The target was the biofilm formation regulator BssR.

Target sequence: MTDSKLKRQMMRRLINARIDLDAYLQLRKAKGYMSVGDNDHLRTNLLELCCELRGNVVPLTRCSSRKELEMMRQAGEAIASAAVCLMTGRYDCPSYIAVNVETLERCLTALTNSIRKLDAESPMTHA

Starting minibinder sequence: HKLTKEEQDIKDMKKLHRELGLRIAVLVANPDLTEEEILEILNGQIDFATKRHGLPGEVAEYFKKMVKKKVKEGLQ

In silico complex, binder last:
């Protein structure tokens, strides 16, 4: 995979992660809890993305500006923080978990801002 | 196709092993967490996961030892 193709893939993954985190928060706020399974699924996906971003630092550095790299770092940090929050929720029973909504909202805001700034630096032109 | 209990336990252990590896990598990179805090998080998660899947206590102890070693390696 070329460095530019990898970068576009990672940016797409960041956008999808934001969508998934937002959907999780909307459901959690509406219901007051989440299933352990839905929590685990999101957590695992966010953890995988964090590790992939870190594992691809060298090729991403080759094809990204300093501003882009900083925004990707901030996005990864927000994702990592969200993953930690999803690890430390309170269990209501074996099937349900409640996470810190305020912490996840801050993570979503930080991720959203980082994606917006990345789009401004490297516009996702019409595919 | 329905898995036997033994086959399900192996599947659950493999999944937990992979997940713990991901969690360790993310937690050791967090500058706000100490080794002790990281192990507290991981050990609690191991206890919950092994209980939820009906895995023996020996499995929980195995994973706790494994994560302690990997966390120390990751913090070097």
């Amino acid at each position: 995979m070329t460095d530019s193709k990898l970068k576009r893939q990672m940016m797409r993954r960041l956008i999808n992660a934001r969508i998934d985190l937002d959907a999780y928060l909307q459901l959690r706020k509406a219901k007051g809890y989440m299933s352990v399974g839905d929590n685990d699924h999101l957590r695992t996906n966010l953890l995988e993305l964090c590790c992939e971003l870190r594992g691809n630092v060298v090729p991403l550095t080759r094809c990204s500006s300093r501003k882009e790299l900083e925004m990707m770092r901030q996005a990864g940090e927000a994702i990592a923080s969200a993953a930690v929050c999803l690890m430390t929720g309170r269990y209501d029973c074996p099937s349900y978990i409640a996470v810190n909504v305020e912490t996840l909202e801050r993570c979503l805001t930080a991720l959203t801002n980082s994606i917006r700034k990345l789009d401004a630096e490297s516009p996702m032109t019409h595919a | 196709h329905k898995l036997t209990k033994e086959e399900q336990d192996i599947k659950d252990m493999k999944k937990l092993h992979r997940e713990l590896g991901l969690r360790i990598a993310v937690l050791v990179a967090n500058p706000d967490l100490t080794e002790e805090e990281i192990l507290e998080i991981l050990n609690g998660q191991i206890d919950f996961a092994t209980k939820r899947h009906g895995l023996p206590g020996e499995v929980a102890e195995y994973f706790k030892k494994m994560v302690k070693k990997k966390v120390k390696e990751g913090l070097q």

All structures and outcomes described here were computed, and none was measured by experiment.

The first design carried Val26Asp, which was expected to bind the target more weakly than the starting binder. Val26, in the binder's first helix, had rested against target Leu47 and Ala80, and with aspartate there no reliable binding mode emerged. Burying a carboxylate against these nonpolar residues probably cost hydration without adequate return.

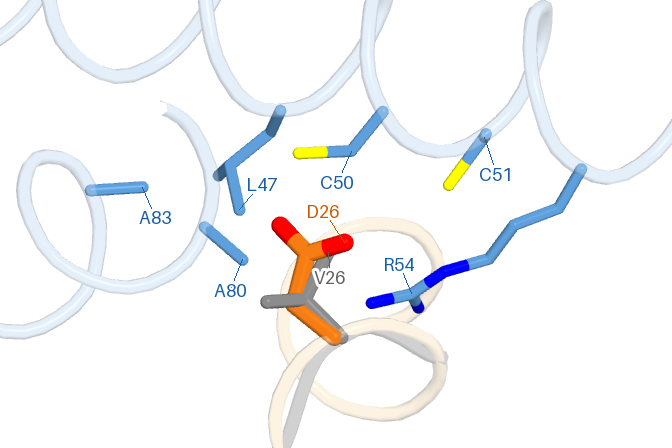
Val26Asp overlaid on the parent's pose near target Leu47 and Ala80, with the old side chain in gray, the new one in orange and target residues in blue. Dashes in these pictures mark polar contacts in a single prediction; the discussion ignores those that don't recur across predictions.

In silico, Arg18Tyr raised affinity for the target, and this design became the parent. The first-helix arginine had formed a salt bridge with target Glu48, and tyrosine kept that partner through a hydrogen bond. A charge pair was apparently dispensable here, although the contacts alone did not explain the advantage of tyrosine.

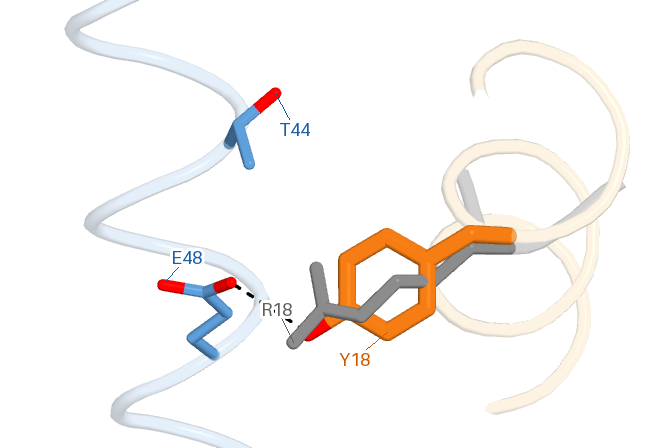
Arg18Tyr beside target Thr44 and Glu48.

Our model estimated that Arg23Val + Ala29Arg + Phe48His + Ala49Gln boosted binding, and all four mutations were carried forward. In the first helix, Val23 kept the contact with target Met87 while removing a positive charge near target Arg43, and Arg29 lay against target Arg54 despite their like charges. In the second helix, His48 retained the phenylalanine's contacts with target Val36 and Tyr91, though not Pro94. Gln49 hydrogen-bonded to target Asp40 where alanine had lacked a partner, and binder Arg52 gained a salt bridge to the same aspartate. Better polar complementarity was a plausible cause, but no single mutation could be credited.

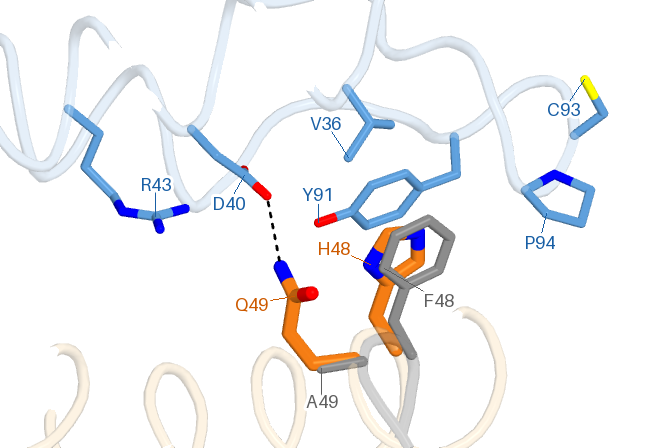
Phe48His + Ala49Gln with target Val36, Asp40, Tyr91 and Pro94.

Were Leu22Asp adopted, the prediction ran, the target would be held far more weakly. Leu22, in the first helix, had lain against target Leu47 and Glu48, and the variant could not be placed with confidence. Aspartate presumably both removed hydrophobic cover and brought a negative charge close to the glutamate.

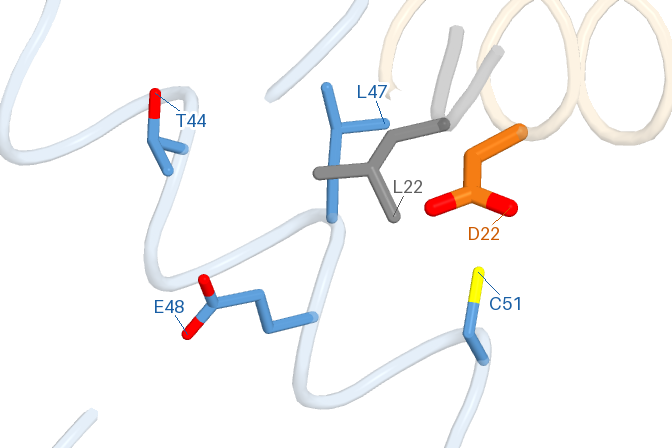
Leu22Asp with target Leu47, Glu48 and Cys51.

The Leu22Phe + Val26Glu + Arg52Glu design was expected to bind much more weakly than the parent. No dependable complex was obtained. Both binder residues covering target Leu47 had changed, one to a ring and one to an acid, while the charge that paired with target Asp40 had been reversed. Any of these could have contributed.

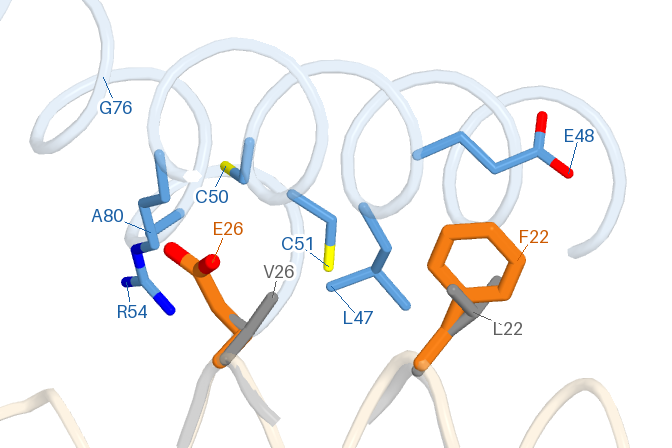
Leu22Phe + Val26Glu overlaid on the parent's pose, with target Leu47, Glu48 and Ala80.

In silico, Val26Glu + Leu27Ile + Arg29Asn + Ile41Tyr sharply lowered affinity. In the parent, Leu27 had grazed target Val84 and Met87, Arg29 had met target Arg54, and second-helix Ile41 had rested on target Met87 and Thr88. The variant found no convincing orientation. An acid at position 26 was again a suspect, though its effect could not be separated from the others.

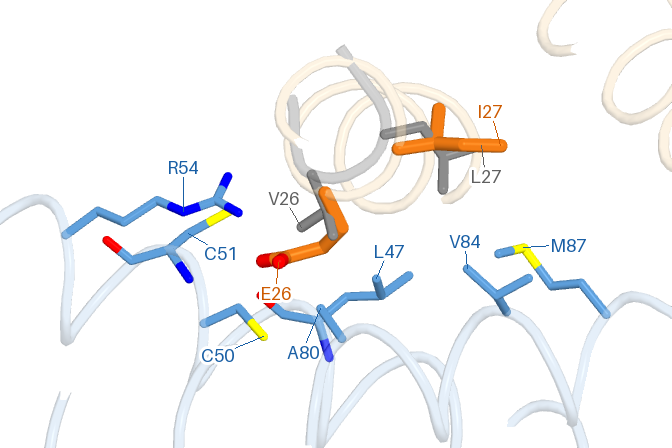
Val26Glu + Leu27Ile overlaid on the parent's pose, with target Leu47, Ala80, Val84 and Met87.

Our model estimated that Ala25Phe diminished binding. Ala25, in the first helix, had hydrogen-bonded through its backbone to target Arg54, whereas phenylalanine packed against target Cys51 and Arg54. The added surface apparently did not make up for the lost bond, which a small side chain may have made easier to form.

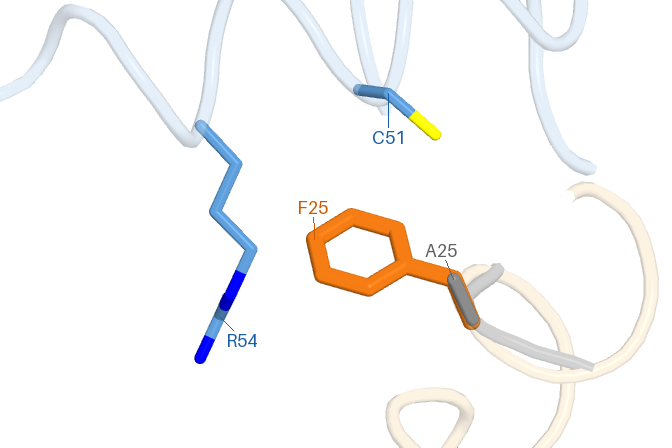
Ala25Phe beside target Cys51 and Arg54.

With Val26Trp in place, the target was predicted to be held far more weakly. The valine's fit against target Leu47 and Ala80 gave way to an uncertain binding mode. Taken with the aspartate result, this suggested that the site required compactness as well as nonpolar character.

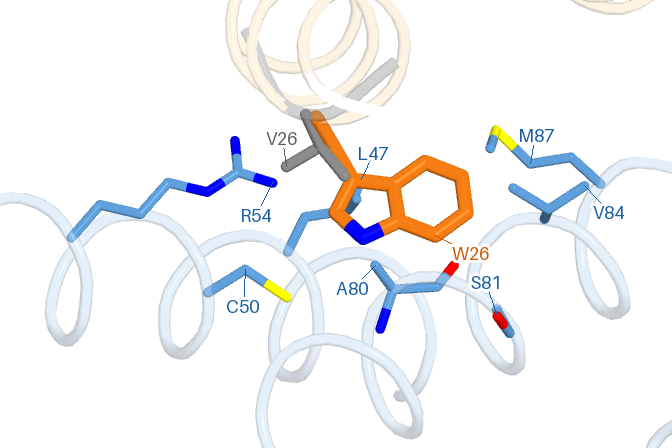
Val26Trp overlaid on the parent's pose, with target Leu47, Ala80 and Val84.

Compared with the parent, Leu22Pro + Val26Ala + Leu27Phe + His48Asn was expected to bind far more weakly. The variant could not be reliably positioned. Proline may have distorted the first helix, while alanine offered less surface to target Leu47 and Ala80, and asparagine lacked the ring that had met target Val36 and Tyr91. The share of each mutation remained unknown.

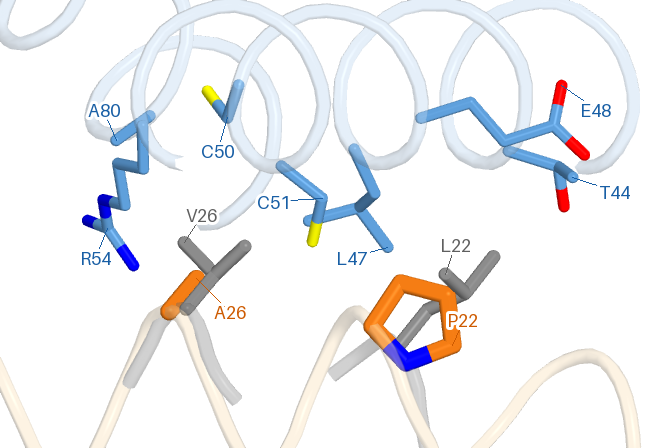
Leu22Pro + Val26Ala overlaid on the parent's pose, with target Leu47, Glu48 and Ala80.

In silico, Glu19His + Ile41Glu + His48Ile + Arg52Trp greatly lowered affinity. It removed the binder's side of the salt bridges from first-helix Glu19 to target Arg43 and from Arg52 to target Asp40. It also replaced the histidine ring and put a charge where isoleucine had covered target Met87. No trustworthy arrangement remained to show which change mattered most.

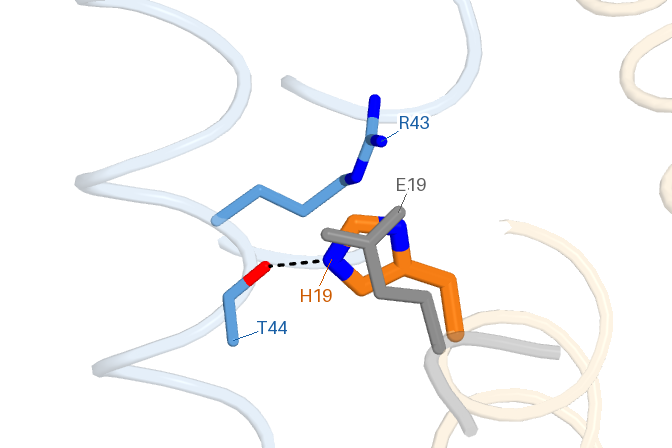
Glu19His beside target Arg43 and Thr44.

Our model estimated that Tyr18Arg + Arg29Ala + His48Phe + Gln49Tyr greatly diminished binding. The three restored starting residues all found partners: Arg18 paired with target Glu48, Ala29 touched target Arg54, and Phe48 met target Val36 and Tyr91. Tyr49, however, lost the glutamine's hydrogen bond to target Asp40, and binder Gln45 lost one to target Tyr91. These losses, along with the reversal of the favorable Arg18Tyr, probably contributed.

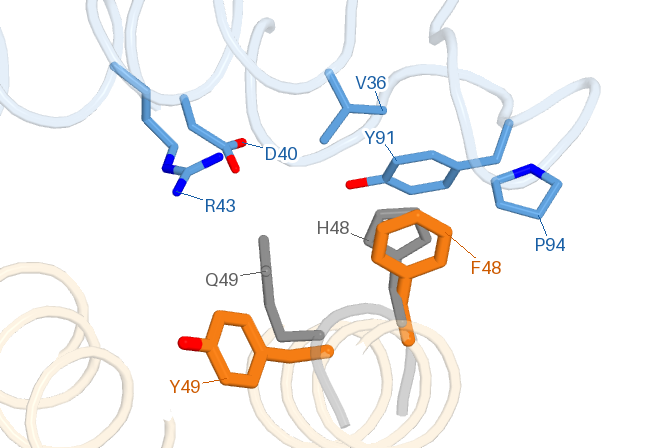
His48Phe + Gln49Tyr with target Val36, Asp40 and Tyr91.

Were Leu22Trp adopted, the modelled hold on the target would be far weaker. Leucine's packing on target Leu47 and Glu48 was replaced by no well-defined interface. The indole was probably too bulky, so hydrophobicity alone seemed insufficient at this position.

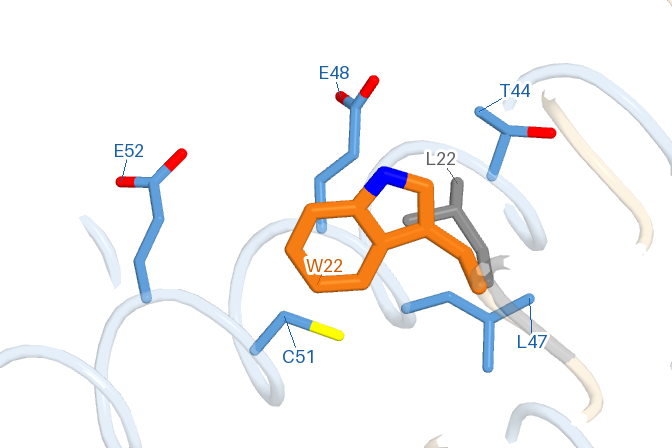
Leu22Trp overlaid on the parent's pose, with target Leu47, Glu48 and Cys51.

The Ile41Tyr design was expected to bind much more weakly than the parent. Previously tried only in combination, this mutation sufficed to leave the binder without a credible placement. The surface formed by target Met87 and Thr88 appeared to suit a branched aliphatic side chain better than a long phenolic one.

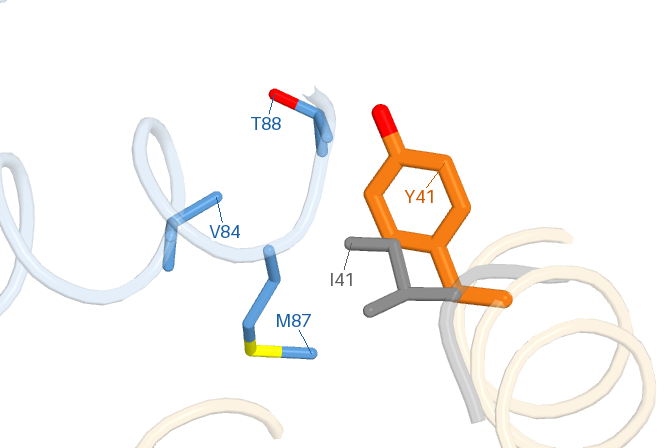
Ile41Tyr with target Val84, Met87 and Thr88.

In silico, Leu22Ala + Ala25Tyr + Ile41Phe + Arg52Lys lowered affinity steeply. The design shortened the side chain covering target Leu47, introduced rings facing target Arg54 and Met87, and exchanged the guanidinium that paired with target Asp40 for an amine. The complex was too uncertain to interpret, though aromatic residues at binder positions 25 and 41 had each fared poorly alone.

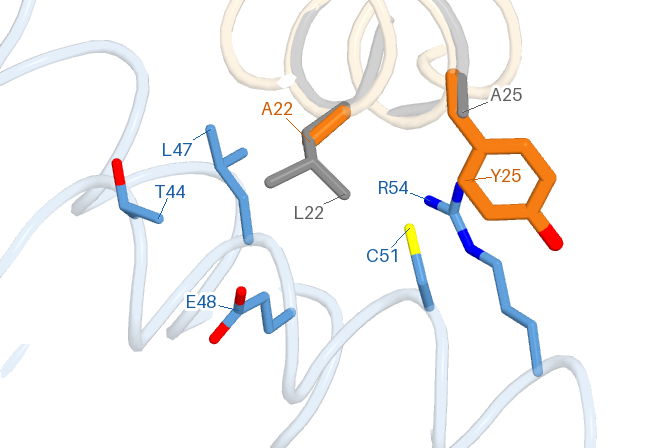
Leu22Ala + Ala25Tyr overlaid on the parent's pose, with target Leu47, Cys51 and Arg54.

Our model estimated that Tyr18Gln + Ile41Val + Arg52Glu severely diminished binding. No clear docking geometry emerged. Repulsion between the new glutamate and target Asp40 was a reasonable explanation, but replacing the tyrosine at target Glu48 or trimming the contact with target Met87 and Thr88 could also have mattered.

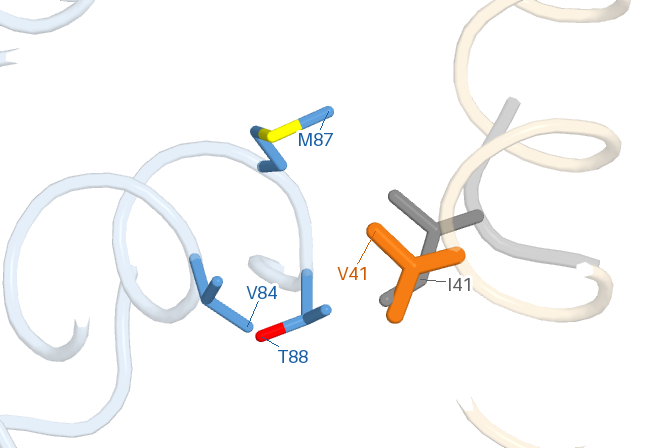
Ile41Val with target Val84, Met87 and Thr88.

With Val23Met + Glu36Lys + Glu40Gln in place, the target was predicted to be held far more tightly, and this design became the parent. Valine had reached only target Met87, whereas the longer, flexible methionine also lay against target Arg43, without the like charge of the original arginine. Positions 36 and 40, in the binder's second helix, had no persistent target contact before or after. Methionine thus offered the most visible explanation, although effects of the other two mutations on overall charge or helix stability were not excluded.

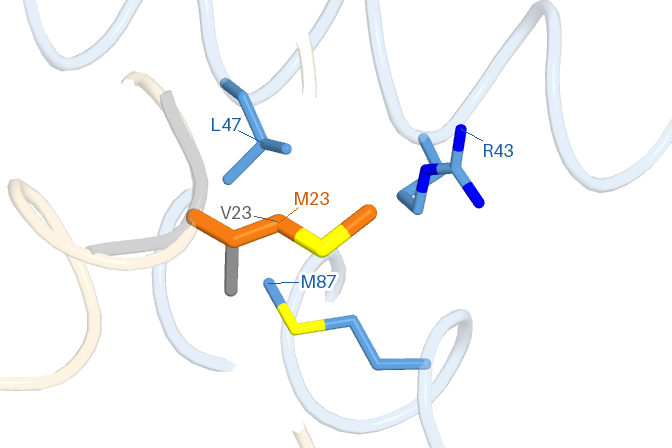
Val23Met with target Arg43, Leu47 and Met87.

The Leu27Phe design was expected to bind far more weakly than this new parent. Phenylalanine touched target Val84 and Met87, as leucine had. Elsewhere, however, binder Tyr18 lost its packing on target Glu48, and binder Gln45 exchanged its hydrogen bond to the backbone of target Met87 for simple packing. The larger ring may have shifted the way the helices sat on the target.

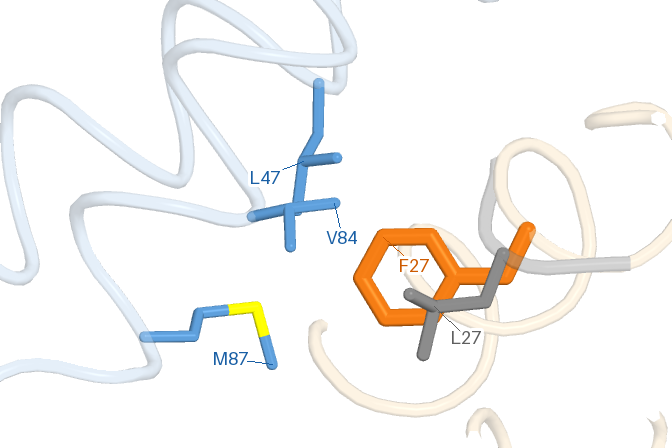
Leu27Phe with target Leu47, Val84 and Met87.

In silico, Met23Ile + Ala25Trp + Leu27Val lowered affinity. Ile23 kept target Met87 but no longer reached Arg43, Trp25 traded the backbone hydrogen bond for packing on target Cys51 and Arg54, and Val27 only brushed target Val84. Binder Val26 gained contact with target Cys50, while Gln45 again rested on target Met87 without its hydrogen bond. The new packing seemingly failed to repay these losses.

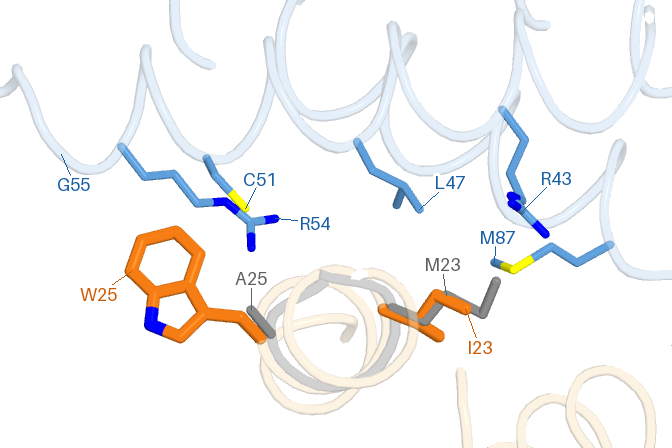
Met23Ile + Ala25Trp with target Arg43, Cys51, Arg54 and Met87.

Our model estimated that Glu58Lys left binding essentially unchanged, and the parent was retained. Neither residue at this third-helix position made lasting contact with the target, which probably explained why a charge reversal was tolerated.

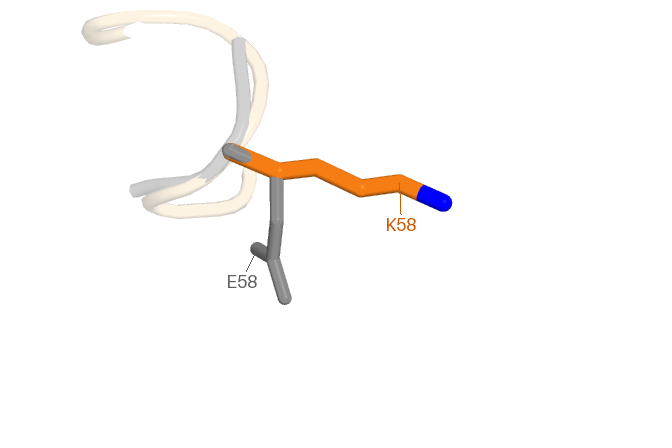
Glu58Lys, with no target residue near enough to be drawn.

The best design overall, predicted to bind far better than the starting binder and with a confidently modelled interface, carried Arg18Tyr + Arg23Met + Ala29Arg + Glu36Lys + Glu40Gln + Phe48His + Ala49Gln.

Final sequence: HKLTKEEQDIKDMKKLHYELGLMIAVLVRNPDLTEKEILQILNGQIDHQTKRHGLPGEVAEYFKKMVKKKVKEGLQ

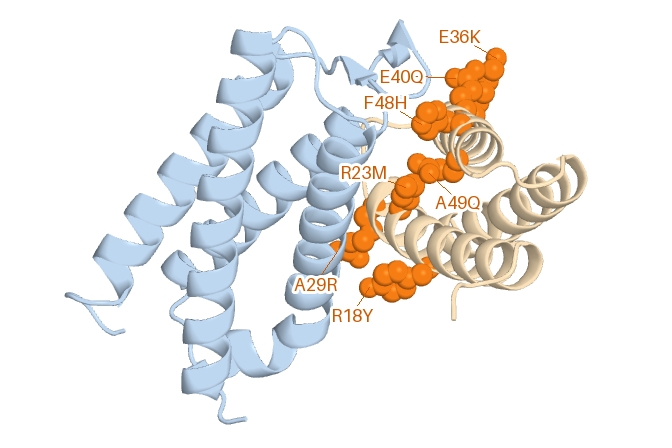
The final complex, with the target in pale blue, the binder in pale orange and side chains that differ from the start as orange spheres.

For BssR, the predictions favored a closely fitted, nonaromatic hydrophobic center. Binder Leu22 and Val26 covered target Leu47, Leu27 and Ile41 covered the patch of target Val84, Met87 and Thr88, and a long, uncharged Met23 spanned target Arg43 and Met87. A small residue was preferred at binder position 25, whose backbone bonded to target Arg54.

Around this center, the favored design matched the target's polar groups. Binder Tyr18 bonded to target Glu48, acidic Glu19 to target Arg43 and Thr44, Gln45 to target Arg43 and the Met87 backbone, and both Gln49 and basic Arg52 to target Asp40, while the His48 ring rested on target Val36 and Tyr91. Of these choices, only Tyr18 was tested alone. The predictions argued most clearly against acids or tryptophan at binder positions 22 and 26, and against aromatic bulk at 25, 27 and 41, even where a larger side chain added contact with the target.